Target, a bacterial ATP-grasp domain-containing protein (possibly a single domain of it): MNIIYPSDYFDSSKVDEIFEAEYHSAKERGLPCLLLSTQHVSTGKYKFSKDLEPNSPVIWRGWMLKSDEYKRLSDAVTRNGGNMLVSLEDYLSSHHITGWYKSCEKYTPETNFLKESDDFDQITSQLKWPSYFVKDYVKSLTTSRGSIAENAEEIREIIAAIKQFRGDIEGGISLRKVEDIIKTSERRYFSFRNNVYSSDGIVPELVVEIAQHISSPFFSIDMAENAAGELRLIEIGDGQVSDIKEWNVDKFLKMFLNMH

Starting binder, a nanobody (VHH) of 120 residues: EVQLVESGGGVVQPGGSLRLSCAASGFTLGDFSSYWYRQAAGIERELIASIGVLMYTGYVDSVKGRFTISRDNSENTMYLQMNSLRAEDTGLYYCAANDPSDMAPDPLYWGQGTLVTVSS

Predicted complex (target, then binder):
Amino acid sequence: MNIIYPSDYFDSSKVDEIFEAEYHSAKERGLPCLLLSTQHVSTGKYKFSKDLEPNSPVIWRGWMLKSDEYKRLSDAVTRNGGNMLVSLEDYLSSHHITGWYKSCEKYTPETNFLKESDDFDQITSQLKWPSYFVKDYVKSLTTSRGSIAENAEEIREIIAAIKQFRGDIEGGISLRKVEDIIKTSERRYFSFRNNVYSSDGIVPELVVEIAQHISSPFFSIDMAENAAGELRLIEIGDGQVSDIKEWNVDKFLKMFLNMH
Amino acid sequence: EVQLVESGGGVVQPGGSLRLSCAASGFTLGDFSSYWYRQAAGIERELIASIGVLMYTGYVDSVKGRFTISRDNSENTMYLQMNSLRAEDTGLYYCAANDPSDMAPDPLYWGQGTLVTVSS
């Protein structure tokens, strides 16, 4: 197993700060690690710090990548003799909400997908929800405005803020029904090669059930409780671009040592 | 509304110092990777300094040792202390921010810029 981490922008011999603890712990455990030059990626080039072990599985542990960026990374891994564990198809099946929503819709808040050009007044008049959680296919707005809209005008305001802050809308727009989720109950689980792992060793049966709907070999599962104490699926993400949240780094890396 | 506003630019002699400020509003600057860019006339913007969520700093070789980036999370403000200024440091200076989960450094939101002129 080879793990690719992003380098520091200014010093390609150093790992990016966000991944420093994970990178050094992985190396101490004898996991083969490479650095991807951040400066060269910014110019559309994919340069690794060393050669990959031939025919070994490769995973990325870094920033979120758009589909064309992920394809270029995967192609570069192949040219360098490796085998990207997560295909582009599997990456998108977890990274974009449209990739997993239909198979998981009974576990997660009701969601409606639309384009920027759609008539939001018509759509909200049909849905008739008290409020709407607005995001693109990947991320919600991280500004103080927040992501909850009560009407079409506020939906348009949030979309405009996303574009102003992040430059564009990735994939499309999702409107999610706002549920009474207890934010502090949120926990992140990982699935790696058909096994589900938790930060504390306790995996609810529902999380295992949800994981069976996702075909990717490496993804994250975010769960939270509603006010009634029911577990709700908040989000699926690609495991390569998901931070470890509450996890101990050492426990997280032990997932990659399981040879099943 | 998300805003980044630079200030502190001006005219200074070679060897002099300036301190640039970048005030953020509408988001928490400490949750983002933050950057200073500069643009000389007829040249593309150049990333010159960065400060991450964990306060790790980086610099392009041409400013290393002369410039110091910092962030005050309580003031939601980033700074660039520029010492030992040279004529080639003349240009528009921009602050920028990027979500650390996105491909960095490819910031999507910029200030309007503050002009620094180093002349004798």
């Amino acid at each position: 197993m080879n793990i690719i981490y992003p380098s520091d922008y200014f010093d390609s011999s150093k790992v990016d700060e966000i991944f420093e603890a994970e990178y050094h712990s992985a190396k101490e455990r004898g996991l083969p690690c490479l650095l991807l030059s951040t400066q060269h990626v910014s110019t559309g080039k994919y340069k690794f710090s060393k050669d990959l072990e031939p025919n070994s599985p490769v995973i990325w542990r870094g920033w979120m990548l758009k589909s064309d960026e992920y394809k270029r990374l995967s192609d570069a891994v192949t040219r360098n003799g490796g085998n990207m564990l997560v295909s582009l198809e599997d990456y998108l099946s977890s990274h974009h909400i449209t990739g997993w929503y239909k198979s998981c819709e009974k576990y997660t808040p009701e969601t409606n997908f639309l384009k920027e050009s759609d008539d939001f007044d018509q759509i909200t008049s049909q849905l008739k929800w008290p409020s709407y959680f607005v995001k693109d296919y990947v991320k919600s707005l991280t500004t103080s405005r927040g992501s909850i809209a009560e009407n079409a005008e506020e939906i348009r305001e949030i979309i405009a803020a996303i574009k102003q802050f992040r430059g564009d809308i990735e994939g499309g727009i999702s409107l999610r029904k706002v549920e009474d989720i207890i934010k502090t109950s949120e926990r992140r689980y990982f699935s790696f090669r058909n096994n589900v792992y938790s930060s504390d060793g306790i995996v609810p049966e529902l999380v295992v059930e949800i994981a069976q709907h996702i075909s990717s070999p490496f993804f994250s599962i975010d769960m939270a409780e509603n006010a009634a104490g029911e577990l709700r699926l908040i989000e699926i993400g690609d495991g390569q671009v998901s931070d470890i949240k509450e996890w101990n780094v050492d426990k997280f890396l032990k997932m990659f040592l399981n040879m099943h | 509304e998300v805003q980044l506003v630079e200030s502190g630019g001006g005219v200074v002699q070679p060897g002099g110092s300036l301190r640039l400020s970048c005030a953020a509003s509408g988001f928490t600057l400490g949750d983002f990777s933050s950057y200073w860019y500069r643009q000389a006339a007829g040249i593309e913007r150049e990333l010159i300094a960065s400060i991450g969520v964990l306060m790790y700093t980086g610099y392009v070789d041409s400013v290393k040792g002369r410039f110091t980036i910092s962030r005050d999370n309580s003031e939601n403000t980033m700074y660039l202390q520029m010492n030992s200024l040279r004529a080639e440091d003349t240009g528009l200076y921009y602050c920028a921010a990027n979500d650390p989960s996105d491909m960095a450094p490819d910031p999507l939101y910029w200030g309007q810029g503050t002009l620094v002129t180093v002349s004798s």

The site on the target mixes hydrophobic and charged surfaces. The binder's CDR2 lies against the target's helical Glu17 and Glu20, while framework residues Leu47 and Val60 cover an aromatic patch formed by target Tyr9 and Phe10. CDR3 reaches target Ile18, Trp63, Lys139 and Arg166. Residues are numbered sequentially along each chain, not by an antibody scheme.

All structures and binding effects described here, however plausible, are computed predictions rather than measurements. Each mutant is built on and compared with the working design, meaning the best one so far, which at first is the starting binder.

## Mutant 1: positions 52 and 108

Were the binder to take on p.Gly52Asn/p.Leu108Ile, the predicted result would be a large loss of binding. In the working design, Gly52 of CDR2 just grazes target Glu17, and Leu108 of CDR3 rests against target Arg166. The mutant cannot be placed on the target with confidence, so there are no new contacts to read. Asparagine may crowd CDR2, or isoleucine's earlier branching may disturb CDR3. Neither substitution is kept.

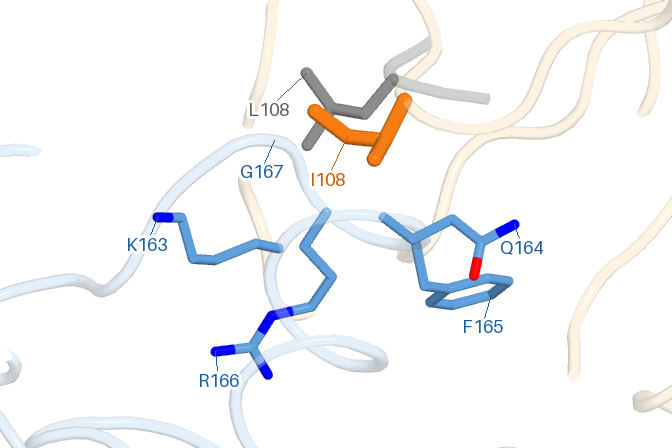
Close-up of p.Leu108Ile laid onto the earlier design's pose, with the old side chain gray, the new one orange, and target residues including Phe165 and Arg166 blue. Only one of the repeated predictions is pictured each time, with dashes for its possible hydrogen bonds; the text goes by what most predictions agree on, which may be fewer bonds.

## Mutant 2: positions 99 and 105

According to the structural model, p.Asp99Tyr/p.Pro105Tyr sharply decreases binding. Both original CDR3 residues make only glancing contact, Asp99 with target Thr142 and Pro105 with target Ser42, and the mutant has no reliable pose. Light contact need not mean spare room: adding large rings while removing a charge and a rigid proline could reshape the loop. The working design stays.

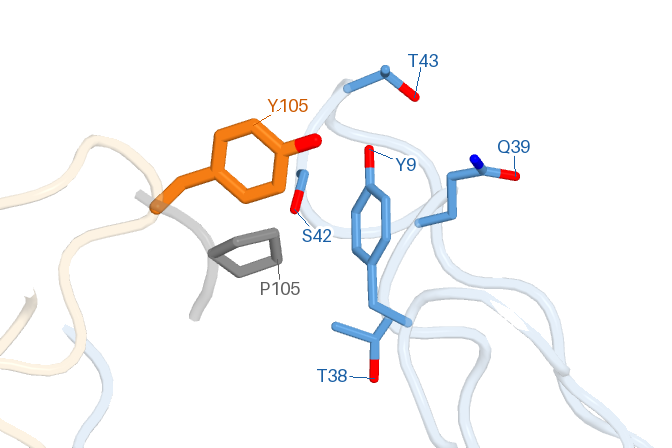
The p.Pro105Tyr substitution laid onto the earlier design's pose, with target Tyr9, Thr38 and Ser42.

## Mutant 3: position 32

The binder with p.Phe32Val is a far weaker predicted hit than the working design. Phe32 in CDR1 only brushes target Thr142, yet with valine no convincing complex emerges. The contacts do not explain so large an effect. One possibility is that the ring supports the binder's own loops in a way the smaller valine cannot. Phe32 is retained.

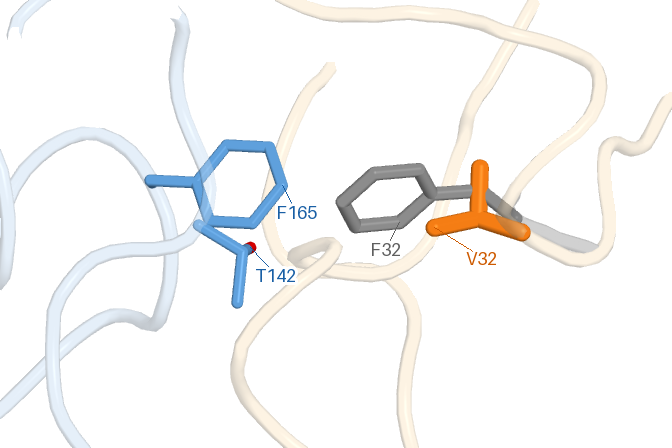
The p.Phe32Val substitution laid onto the earlier design's pose, with target Thr142 and Phe165.

## Mutant 4: position 58

Following p.Gly58Val, the target is expected to be bound far worse than by the working design. Gly58 of CDR2 lies at the edge of target Phe10, and the valine mutant's placement is uncertain. A hydrophobic group beside an aromatic ring looks attractive, but branched valine needs more space and allows fewer backbone conformations than glycine. Either could account for the loss, and Gly58 stays.

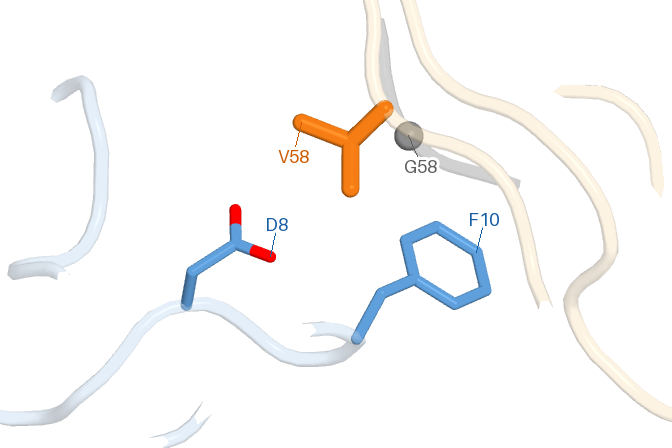
The p.Gly58Val substitution with target Asp8 and Phe10.

## Mutant 5: positions 56, 58 and 105

Were the binder to adopt p.Tyr56His/p.Gly58Leu/p.Pro105Trp, computed binding would fall steeply. Tyr56 in CDR2 lies against target Glu17 and Glu20, hydrogen bonding to the former through its backbone and the latter through its side chain. Histidine may be too short to do the same, while leucine and tryptophan add bulk near target Phe10 and Ser42, respectively. No dependable pose results, and the loss cannot be pinned on one substitution. All are set aside.

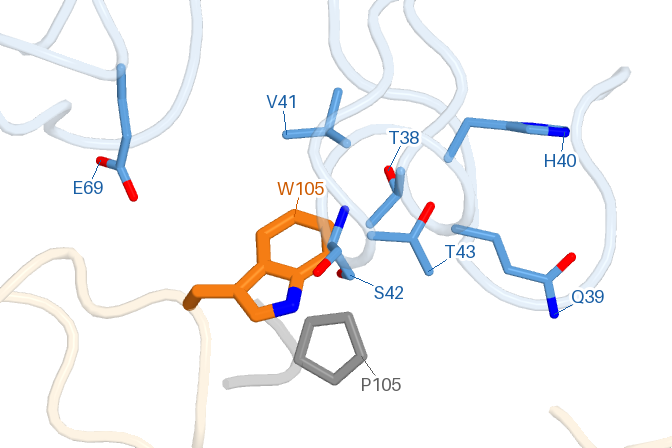
The p.Pro105Trp substitution laid onto the earlier design's pose, with target Thr38 through Thr43 and Glu69.

## Mutant 6: position 104

According to the structural model, p.Ala104Asp increases binding to the target. Ala104 in CDR3 hardly reaches target Trp63, whereas Asp104 settles against target Lys139 and forms a salt bridge with it. The binder's Asp102 already pairs with that lysine, so the added negative charge plausibly reinforces a favorable patch.

The loop's other contacts also adjust: binder Met103 now meets target Gly62, and binder Leu108 leaves target Arg166. This mutant becomes the working design, carrying Asp104 forward.

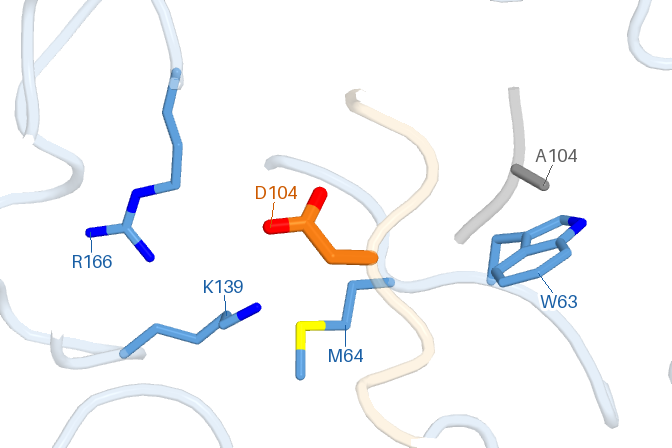
The p.Ala104Asp substitution, with the old binder laid onto the new pose, and target Trp63, Met64, Lys139 and Arg166.

## Mutant 7: positions 50, 54 and 109

The binder with p.Ser50Ala/p.Leu54His/p.Tyr109Gln is predicted to be a much weaker hit than the working design. In CDR2, Ser50 skims target Phe10, and Leu54 leans on target Glu17 while hydrogen bonding to it through the backbone. Tyr109 of CDR3 rests on target Thr143. The mutant yields no trustworthy pose, perhaps because more polar replacements at 54 and 109 weaken the packing, though the effects cannot be separated. None is carried forward.

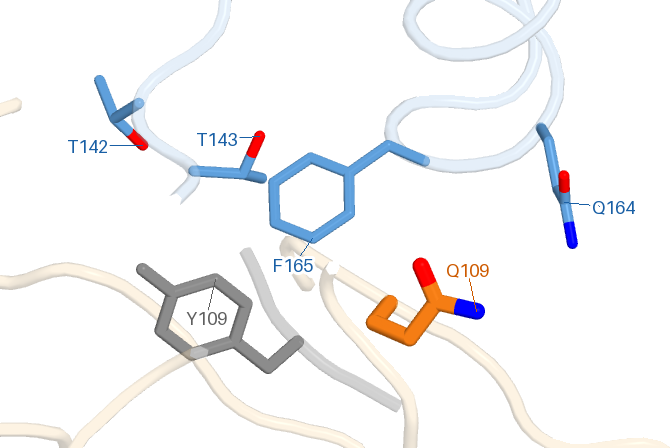
The p.Tyr109Gln substitution with target Thr142, Thr143, Gln164 and Phe165.

## Mutant 8: positions 52, 54 and 109

Following p.Gly52Glu/p.Leu54Gln/p.Tyr109Phe, the target is predicted to be bound much less well, and the bound arrangement is unresolved. Glu52 would bring bulk and a like charge close to target Glu17, just as Gln54 replaces the leucine resting on that residue. Phe109 keeps the ring that lay on target Thr143 and seems the mildest change, but it is not tested alone. The working design is unchanged.

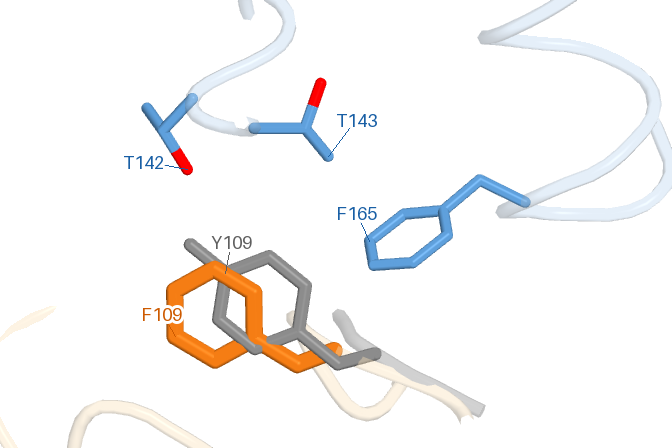
The p.Tyr109Phe substitution with target Thr142, Thr143 and Phe165.

## Mutant 9: position 52

Were the binder to take on p.Gly52His, the modelled result would be a severe loss of binding. The glycine's faint contact with target Glu17 gives way to a complex that cannot be confidently placed. This single substitution shows that position 52 is sensitive in its own right. Asparagine, glutamate and histidine differ in charge but all add bulk, suggesting that glycine lets the neighboring backbone approach Glu17. Gly52 remains.

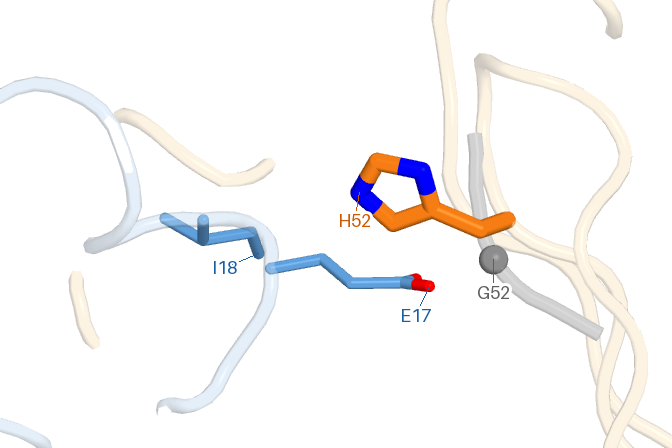
The p.Gly52His substitution with target Glu17 and Ile18.

## Mutant 10: positions 104 and 105

According to the structural model, p.Asp104Tyr/p.Pro105Met leaves binding about the same. Tyr104 gives up the salt bridge to target Lys139, lying instead along target Met64, Leu65 and Lys66 and hydrogen bonding to His95 and Glu170. Met105 keeps the contact that proline now makes with target Trp63 and extends to Thr38 and Val41, while binder Met103 loses target Gly62.

The new interactions appear only to offset what is surrendered, so a wider footprint is not automatically a better one. The working design keeps Asp104 and Pro105.

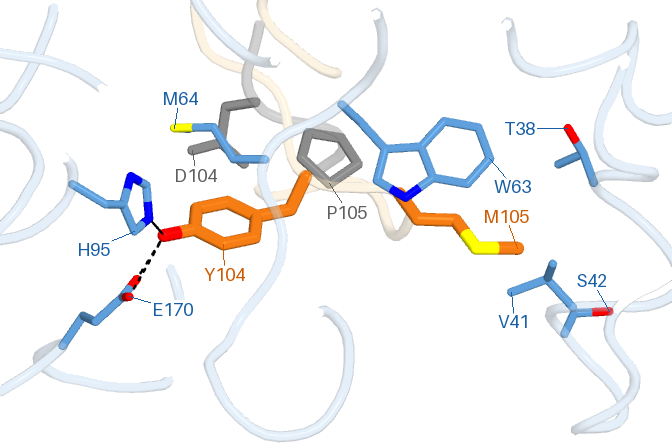
The p.Asp104Tyr/p.Pro105Met substitutions with target Thr38, Val41, Trp63, Met64, His95 and Glu170.

## Mutant 11: positions 58 and 102

The binder with p.Gly58Ala/p.Asp102Ser is a far weaker computed hit than the working design. Ser102 loses the salt bridge to target Lys139 and only grazes Ile18 and Trp63. Binder Ala58 and Ser50 both press on target Phe10, and binder Leu47 gains a backbone hydrogen bond to target Tyr9.

Meanwhile, binder Val53 and Leu54 lose their backbone hydrogen bonds to target Glu17, and Leu54 no longer rests against it. The binder seems to shift toward the aromatic patch at the cost of its CDR2 anchor. Either substitution could be responsible, and neither is kept.

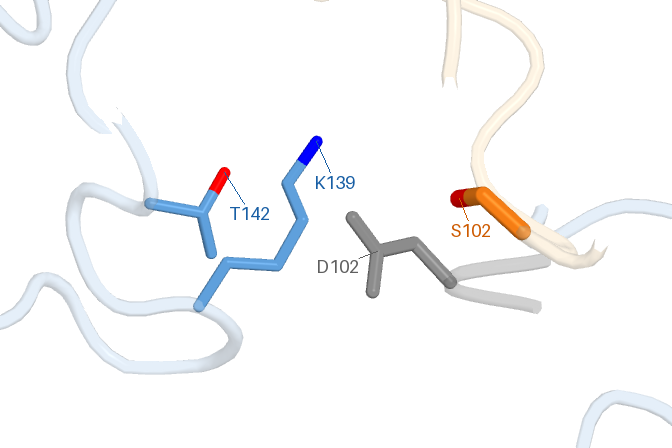
The p.Asp102Ser substitution with target Lys139 and Thr142.

## Mutant 12: position 50

Following p.Ser50Leu, the target is expected to be bound worse than by the working design. Leucine sits against target Phe10, which serine scarcely reached. That pairing would ordinarily be favorable, so the contacts do not explain the decline; the larger side chain may fit poorly among the binder's own residues. Ser50 stays.

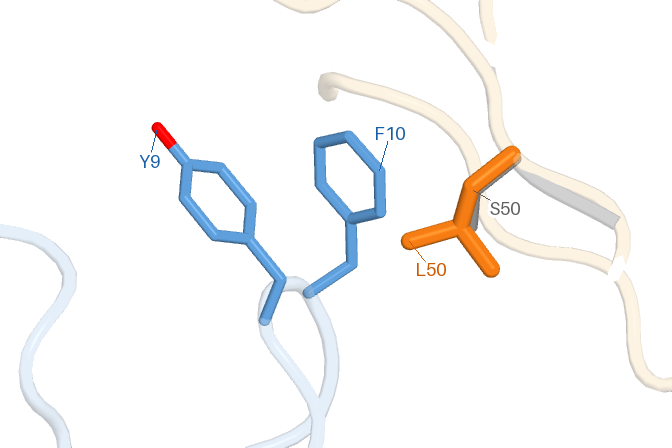
The p.Ser50Leu substitution with target Tyr9 and Phe10.

## Mutant 13: positions 56, 102 and 105

Were the binder to adopt p.Tyr56Arg/p.Asp102Leu/p.Pro105Ile, the predicted result would be improved binding. Where tyrosine lay on target Glu17 and Glu20 and hydrogen bonded to Glu20, Arg56 forms salt bridges with Asp8 and Glu20. It also hydrogen bonds to the backbone of target Val15 and holds Glu17 through packing and its own backbone. A long, positive side chain suits this acidic surface.

Leu102 gives up the salt bridge to target Lys139 and merely skims Met64 and Thr142. Ile105 stays on target Trp63, and binder Asp104 gains contact with target Met64. Arginine offers an appealing explanation, but this mutant does not isolate it. All three substitutions enter the working design.

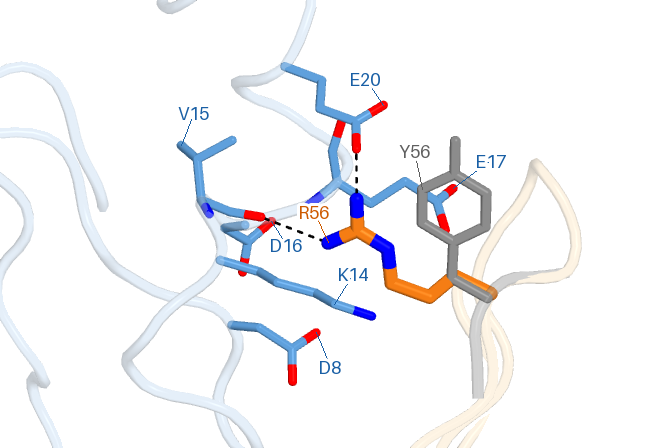
The p.Tyr56Arg substitution with target Asp8, Val15, Glu17 and Glu20.

## Mutant 14: positions 33 and 105

According to the structural model, p.Ser33Ile/p.Ile105Pro increases binding. Ser33 in CDR1 hardly meets target Ile18, but isoleucine nestles against both Ile18 and Trp63, matching a nonpolar side chain to a nonpolar surface. The restored Pro105 contacts target Trp63 and Met64, while binder Asp104 releases Met64. Better hydrophobic filling and a stiffer CDR3 may both contribute. Both substitutions are carried forward.

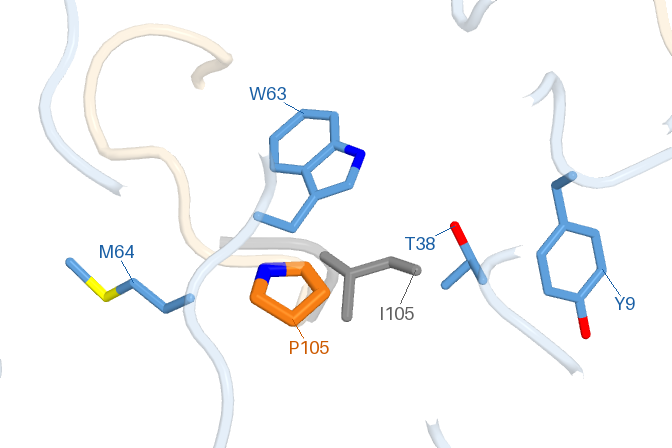
The p.Ile105Pro substitution with target Tyr9, Thr38, Trp63 and Met64.

## Mutant 15: positions 52 and 101

The binder with p.Gly52Ser/p.Ser101Arg is a weaker predicted hit than the working design. Ser52 gains a hydrogen bond to target Glu17, but binder Arg56 loses its salt bridge to target Asp8 and its bond to the Val15 backbone. In CDR3, Arg101 remains as marginal to target Asp243 as serine was. Even a small side chain at 52 may displace CDR2, consistent with earlier mutants, although Arg101 could share the blame. Neither is retained.

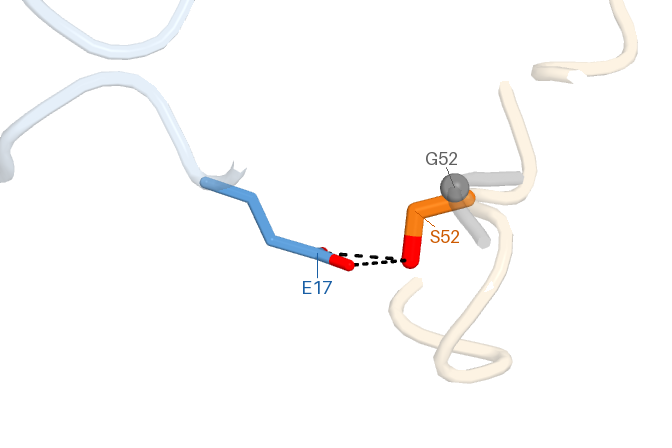
The p.Gly52Ser substitution with target Glu17.

## Mutant 16: position 100

Following p.Pro100Arg, the target is predicted to be bound less well than by the working design. Both residues at this CDR3 position touch target Ile18, and the losses appear elsewhere: binder Ile33 leaves target Trp63, and binder Leu54 stops packing against target Glu17. Binder Asp104 regains target Met64, evidently without compensating. Proline probably helps hold the loops in register, and it stays.

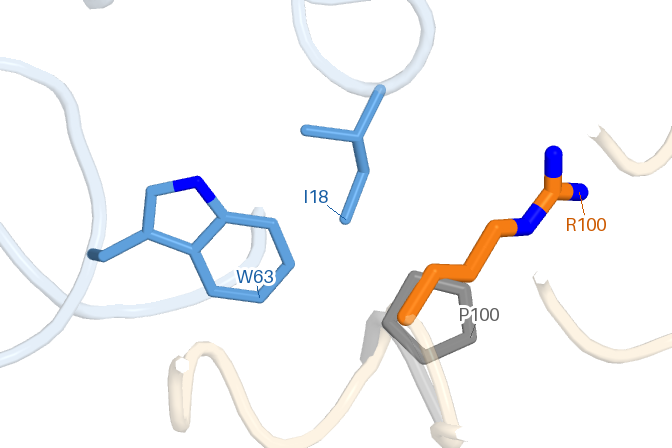
The p.Pro100Arg substitution with target Ile18 and Trp63.

## Mutant 17: positions 50 and 56

Were the binder to take on p.Ser50Trp/p.Arg56Tyr, the computed result would be a loss of binding. Trp50 makes fuller contact with target Phe10 than serine does. Tyr56 rests on target Glu17 and hydrogen bonds to Glu20, but lacks arginine's salt bridges and its hydrogen bonds to Val15 and Glu17. The result fits a preference for positive charge at 56, though mutant 12 suggests that bulk at 50 is also costly. The working design stands.

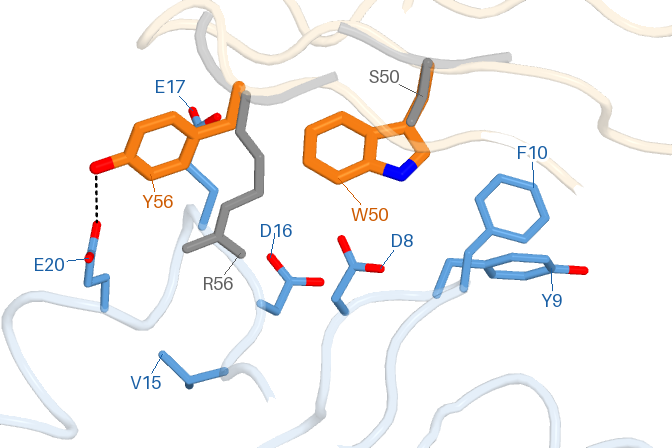
The p.Ser50Trp/p.Arg56Tyr substitutions with target Asp8, Phe10, Val15, Glu17 and Glu20.

## The resulting design

The best design overall is mutant 14: EVQLVESGGGVVQPGGSLRLSCAASGFTLGDFISYWYRQAAGIERELIASIGVLMRTGYVDSVKGRFTISRDNSENTMYLQMNSLRAEDTGLYYCAANDPSLMDPDPLYWGQGTLVTVSS

It differs from the start by p.Ser33Ile/p.Tyr56Arg/p.Asp102Leu/p.Ala104Asp. Its predicted binding is far better than the starting binder's, and its interface is modelled with confidence.

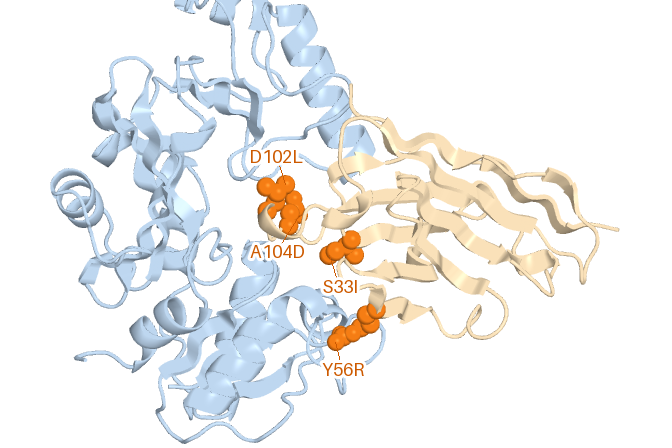
The whole final complex, with the target pale blue, the binder pale orange, and the side chains that differ from the start as orange spheres.

## What this target wants

In CDR2, the predictions favor a long, positive side chain at binder position 56, facing target Asp8 and Glu20, with the backbone of binder residues 53, 54 and 56 holding target Glu17. In CDR3, they favor an acid at 104 opposite target Lys139, although Tyr104 together with Met105 does comparably well. The acid at binder position 102 can be given up, at least alongside Arg56 and Asp104.

Nonpolar residues carry much of the remaining modelled interface. Binder Ile33, Pro100 and Pro105 cover target Ile18, Trp63 and Met64. Binder Met103 lies among target Phe19, Val241, Ser242 and Asp243 and pairs its backbone with that of Met64. Binder Leu47 rests on target Tyr9 and Phe10, and binder Leu108 on target Thr142.

The predictions also favor keeping the binder's Gly52, Gly58, Phe32 and Ser50, however little they touch the target. They disfavor added bulk at 50, 52 or 58, arginine in place of Pro100, and new contacts that come at the expense of the network around target Glu17.